Q: The target is a helix-turn-helix domain-containing protein: MFENYDDVVHVEDLMEMLDIGRNKAYELLQSGKVKSFKIGKSYRIPKVCIQQYVLSKVNMKIEEFTGNSY

The starting binder is a nanobody, numbered sequentially along its chain: QVQLVESGGGLVQAGGSLRLSCAASGSIDSMFLVGWYRQAPGKQRELVAAIILGYIPVYADSVKGRFTISRGNAKNTVYLQMNSLSVEDTAVYYCAALLEWHIIVDLVNLENAYWGQGTQVTVSS

The predicted pose of the binder on its target:
Amino acid sequence: MFENYDDVVHVEDLMEMLDIGRNKAYELLQSGKVKSFKIGKSYRIPKVCIQQYVLSKVNMKIEEFTGNSY
Amino acid sequence: QVQLVESGGGLVQAGGSLRLSCAASGSIDSMFLVGWYRQAPGKQRELVAAIILGYIPVYADSVKGRFTISRGNAKNTVYLQMNSLSVEDTAVYYCAALLEWHIIVDLVNLENAYWGQGTQVTVSS
Repeated sequence: MFENYDDVVHVEDLMEMLDIGRNKAYELLQSGKVKSFKIGKSYRIPKVCIQQYVLSKVNMKIEEFTGNSY
Repeated sequence: QVQLVESGGGLVQAGGSLRLSCAASGSIDSMFLVGWYRQAPGKQRELVAAIILGYIPVYADSVKGRFTISRGNAKNTVYLQMNSLSVEDTAVYYCAALLEWHIIVDLVNLENAYWGQGTQVTVSS
């Protein structure tokens, strides 16, 4: 999932990956539904945190999903 | 409760290399962050490099391309390889660990972290 994205992405990438607006993206970050960290004023979002958020909507763990490359 | 022990500091000539080690009392895989901060006399402590979630390296702009953070084969050890050292790299280097991930963690102003006692790195010209 999201193979064309780096291991750590920025808010603009989050918006693109989830097809959401900036206000919703910041809501997800500030609520902790998508965990992140900052270096200075810049949000940094681990791709695995976005994957976990997406998979949580279908009640699936990231470990189960990443094993599908047969 | 995490204990961190740094080693590998010392005196080195400009252009030289040093390798710092940090041994943690627990596995790096169970920690949000393990990494290196430094503080020069009269300056604030600053991020140097860290490993996030056990596998994602991050670097301060001032050290990119010169320093490499890595894990040892032991699950409790982190290294900082420092190449092309200059006098501006002179500082006390601290190992830091943050066990749990709050909603948003500011790596510049790290809170609730465990700290080692520091190891001196001195770069002479």

A: All structures and binding changes here are predicted, not measured.

Q: With L to V at position 53, I to V at 103 and L to D at 107, does the binder become less sticky?

A: Yes, it is predicted to be less sticky. Originally, L53 in CDR2 touches target P46, while in CDR3, I103 meets target S31 and G32, and L107 covers target F37 and I39. The mutant has no reliable pose, but a charge plausibly suits that last, nonpolar patch poorly.

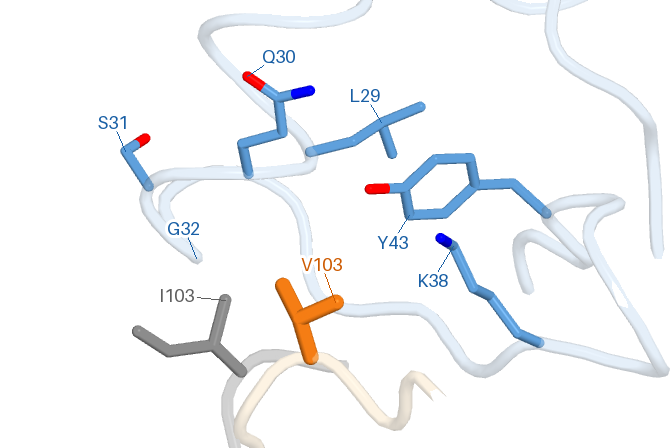
I to V at position 103 near target S31 and G32, with old side chains gray, new ones orange and target residues blue throughout. Each close-up shows one of several predicted models, with close polar atoms joined by dashes; the text goes by what most predictions agree on, which may be fewer bonds.

Q: Do H to D at position 102 and V to G at 108 make a stronger binder or a weaker one?

A: A stronger one, by prediction, and it becomes the current lead. Unlike H102, D102 grazes target K35, perhaps adding charge attraction. G108 gives up valine's contact with target I39. Neither replacement can be credited alone.

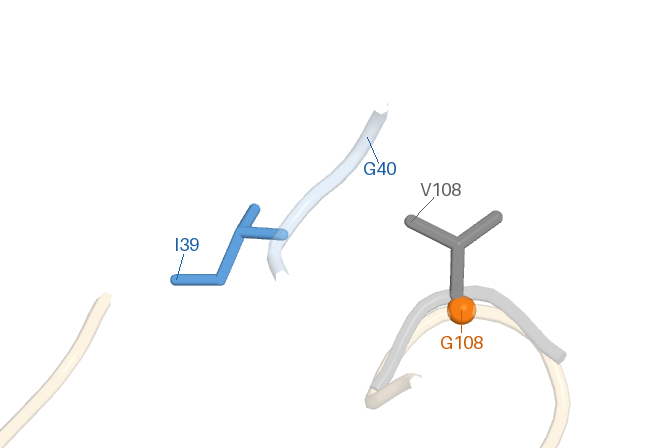
V to G at position 108, beside target I39 and G40.

Q: What do I to H at position 104 and V to Q at 105 do to affinity?

A: They lower predicted affinity. I104 rests against target Q30, K38 and Y43, and V105 forms backbone hydrogen bonds with target S36 and K38. The polar replacements only brush the target, apparently loosening this strand-like pairing.

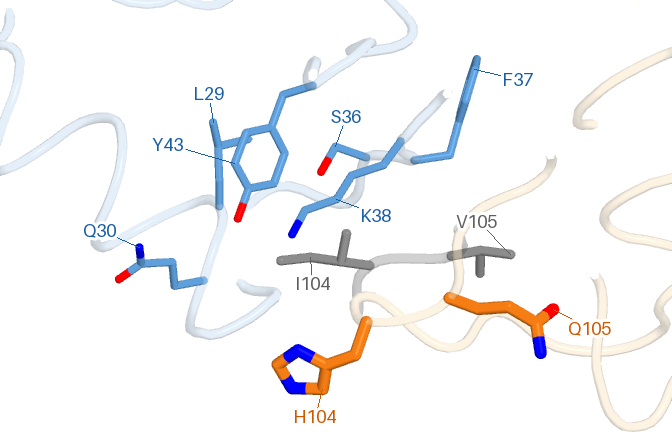
I to H at position 104 and V to Q at 105, near target Q30, S36 and K38.

Q: What is the net effect of P to K at position 57 and V to I at 105?

A: A predicted gain in binding, so both carry forward. Position 57 makes no steady contact either way. I105 keeps the backbone bonds and adds contact with target F37, plausibly through its extra carbon, though contacts also shift elsewhere.

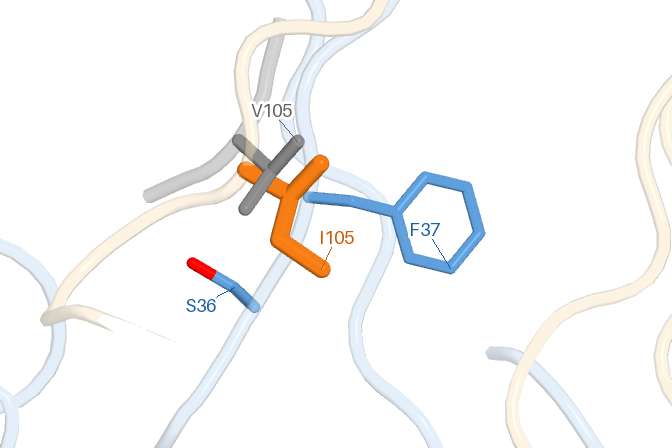
V to I at position 105, beside target S36 and F37.

Q: Is the binder less sticky with W to Y at position 101, I to R at 103 and G to L at 108?

A: Yes, in the predictions. Y101 keeps target K35 and S36 but loses F37 and P46, perhaps because its ring is smaller. R103 loses isoleucine's hold on target Q30 through G32, although L108 gains target I39 and G40.

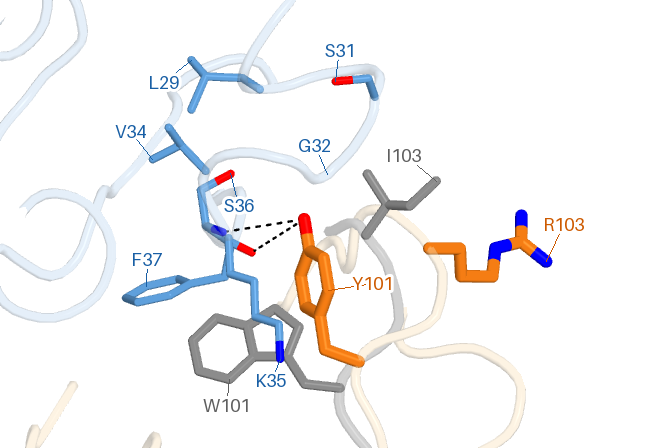
W to Y at position 101 and I to R at 103, near target G32, K35 and S36.

Q: Stronger or weaker with I to V at position 52, V to L at 58 and D to I at 102?

A: Far weaker, as modelled, with no dependable pose. I52 and V58 both lean on target F37, so reshaping them may spoil the fit around its ring. Any attraction between D102 and target K35 also goes.

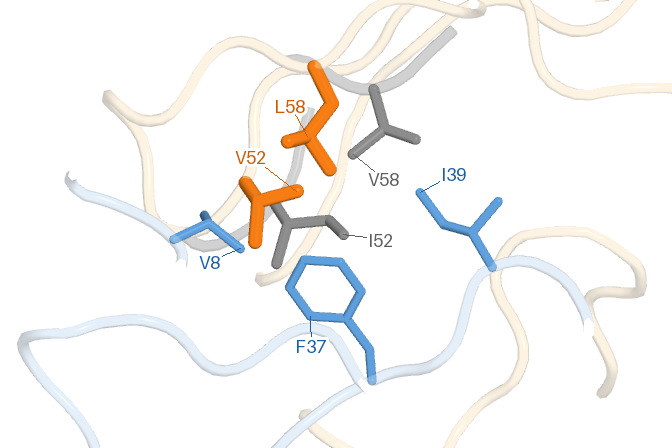
I to V at position 52 and V to L at 58, around target F37.

Q: What happens to affinity with I to F at position 52, I to N at 103 and L to E at 107?

A: Computed affinity falls sharply, and the mutant cannot be placed confidently. I52 and L107 share target F37, where bulk or charge may be unwelcome. N103 also puts a polar group where isoleucine meets target Q30 through G32.

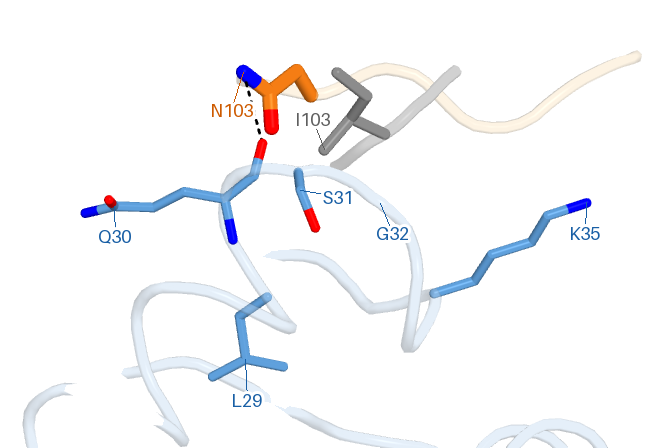
I to N at position 103, near target Q30, S31 and G32.

Q: What is the net result of I to F at both positions 52 and 105?

A: A large predicted loss. Both isoleucines touch target F37, and added rings may crowd it, though no trustworthy pose shows this.

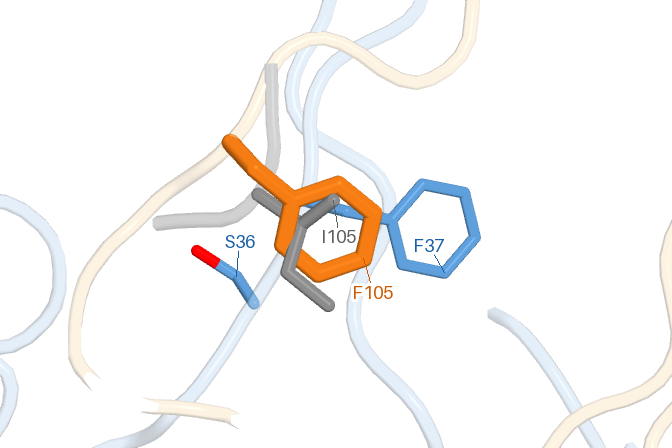
I to F at position 105, beside target S36 and F37.

Q: Do I to Y at position 52 and L to D at 107 reduce stickiness?

A: Yes, greatly, by prediction. The pose is uncertain, but again a ring and an acid replace aliphatic side chains on target F37, suggesting a similar mismatch.

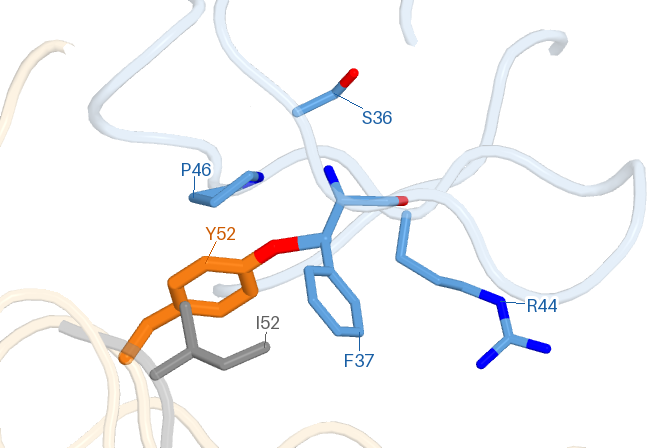
I to Y at position 52, near target F37, R44 and P46.

Q: Is the mutant with L to G at position 53 and L to Y at 107 stronger or weaker?

A: It is predicted to be much weaker, without a settled pose. Glycine removes the side chain touching target P46, and tyrosine may be too large for leucine's place on target F37 and I39.

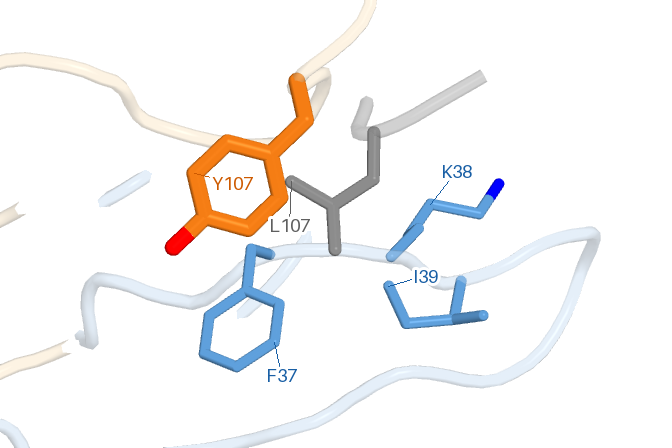
L to Y at position 107, beside target F37, K38 and I39.

Q: How does I to L at both positions 104 and 105 affect affinity?

A: It lowers expected affinity steeply, leaving no reliable pose. Both isoleucines touch target F37, and I105 bonds to the target backbone. Leucine is the same size and also nonpolar, so shape probably matters here.

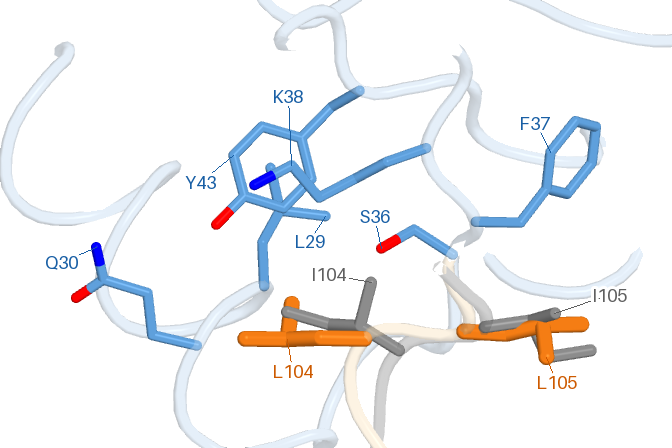
I to L at positions 104 and 105, near target F37, K38 and Y43.

Q: What is the net effect of I to G at position 103 and I to V at 104?

A: Essentially none is predicted, so the current lead stays. G103 trades contacts with target Q30 through G32 for a backbone bond to target S36. V104 keeps target K38 and Y43 but loses F37. These changes may offset each other.

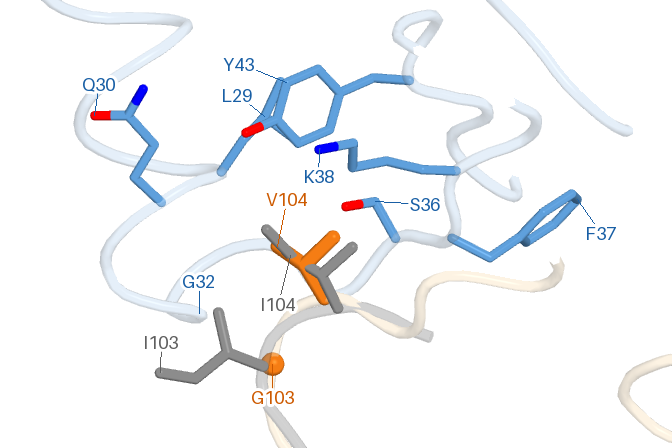
I to G at position 103 and I to V at 104, near target S36, K38 and Y43.

Q: Does I to P at position 104 make the binder less sticky?

A: No, it is predicted to be stickier, and becomes the current lead. Proline keeps target Y43 and exchanges F37 and K38 for Q30. This replacement acts alone, and its ring may hold CDR3 in a shape suited to the target strand.

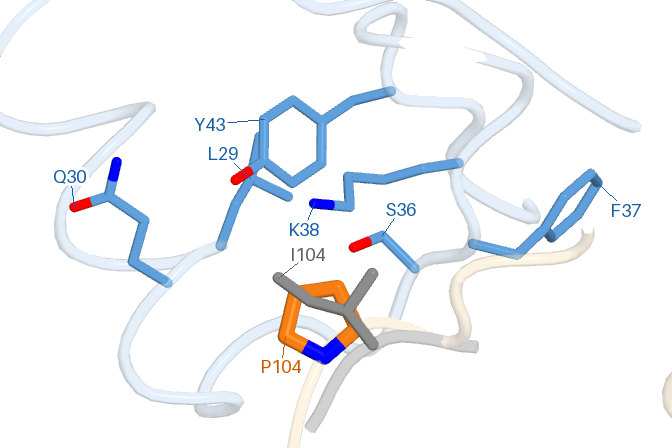
I to P at position 104, near target Q30 and Y43.

Q: Stronger or weaker with L to M at position 33 and G to L at 108?

A: Weaker, as computed. Binder position 33, in CDR1, has no steady contact either way. L108 reaches target I39 and G40, which glycine does not, but I105 loses its bond to target S36, possibly outweighing that gain.

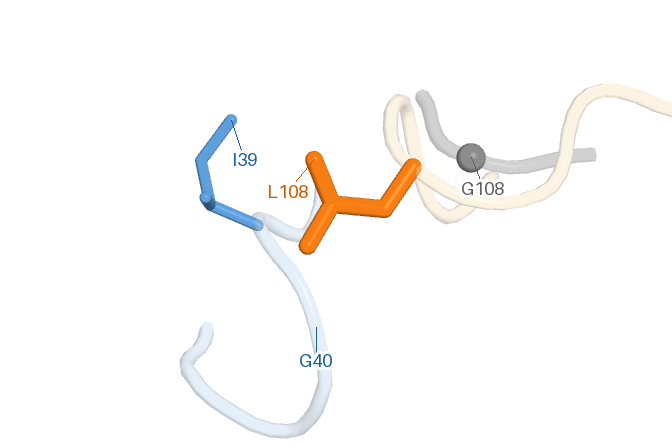
G to L at position 108, beside target I39 and G40.

Q: What do L to M at position 33 and E to R at 100 do to affinity?

A: They greatly lower predicted affinity. Neither position steadily touches the target before or after, so the effect seems indirect: I105 loses its bond to target S36 and its contact with F37.

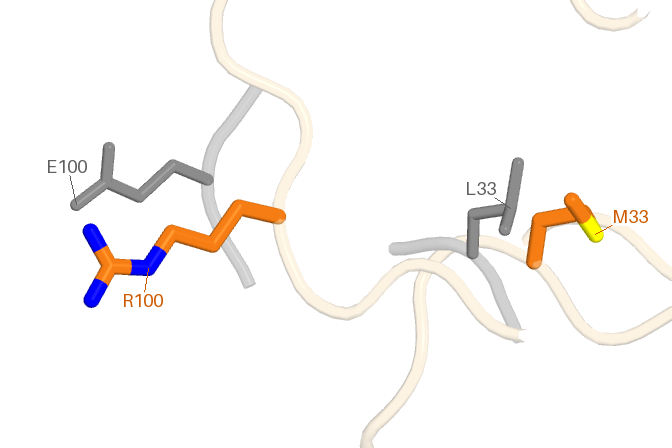
L to M at position 33 and E to R at 100, with no target residue close enough to draw.

Q: What is the net effect of E to R at position 100, I to G at 103 and G to L at 108?

A: A predicted gain, and all three join the current lead. R100 makes no steady contact. I103 has none by now, whereas G103 skims target G32 and S36. L108 gains target G40, and P104 adds target L29 and K38. Glycine may let the loop settle, but each replacement also appears in an unimproved mutant, so context seems important.

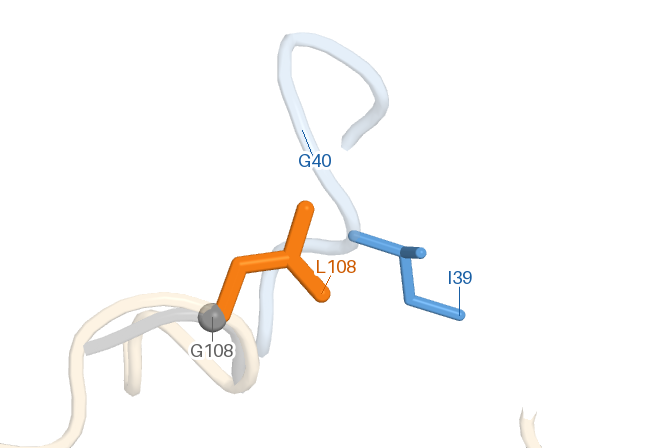
G to L at position 108, near target I39 and G40.

Q: Is the binder less sticky with D to S at position 102, P to V at 104 and I to V at 105?

A: Yes, far less, as modelled. S102 loses aspartate's light contacts, including target K35, and V104 loses target L29 and Q30 while gaining F37. V105 keeps isoleucine's contacts. Losing the charge or proline's rigidity may contribute.

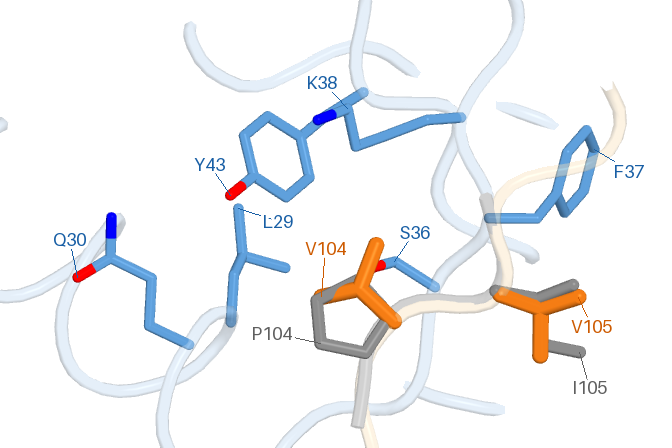
P to V at position 104 and I to V at 105, near target L29, Q30 and F37.

Q: Do L to H at position 107 and L to Q at 108 strengthen or weaken binding?

A: They weaken predicted binding severely, with no convincing pose. The leucines cover target F37, I39 and G40, a nonpolar stretch that probably suits polar replacements poorly.

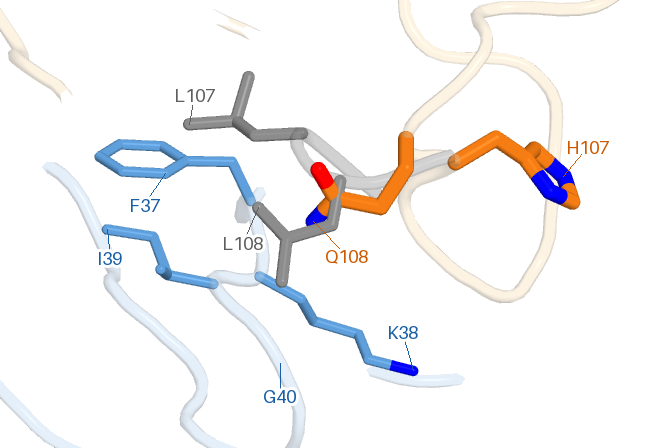
L to H at position 107 and L to Q at 108, laid onto the current lead's pose beside target F37 through G40.

Q: How do G to N at position 103 and I to Q at 105 change affinity?

A: Predicted affinity drops sharply, and the pose shifts. N103 loses glycine's faint contacts. Q105 keeps the bond to target K38 but loses S36 and F37, suggesting that a nonpolar side chain supports the backbone pairing.

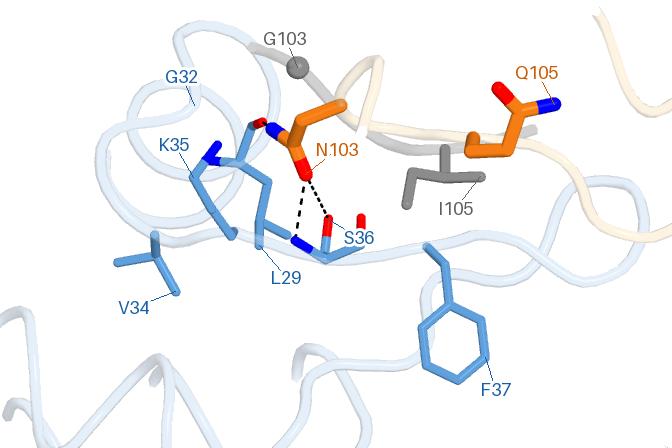
G to N at position 103 and I to Q at 105, near target G32, S36 and F37.

Q: Which design is best overall?

A: The one carrying K57, R100, D102, G103, P104, I105 and L108, predicted to bind far better than the start: QVQLVESGGGLVQAGGSLRLSCAASGSIDSMFLVGWYRQAPGKQRELVAAIILGYIKVYADSVKGRFTISRGNAKNTVYLQMNSLSVEDTAVYYCAALLRWDGPIDLLNLENAYWGQGTQVTVSS

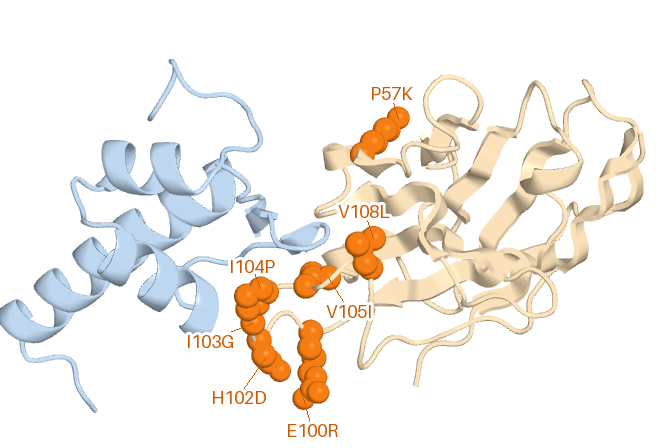
The final complex, target pale blue and binder pale orange, with side chains that differ from the start as orange spheres.

Q: What does this target want from a binder?

A: The predictions favor backbone pairing with target S36 and K38 through binder I105 and L107, which join I52, I56 and V58 in surrounding target F37 with aliphatic side chains. Binder L53 covers target P46, and the large ring of W101 lies on target K35 and S36. Proline at 104 is the one individually isolated gain, while D102, G103 and L108 are favored only in combinations.

They disfavor mutants with polar or charged residues at 105 or 107, aromatic rings at 52, 105 or 107, or leucines at both 104 and 105, though these warnings all come from combined replacements.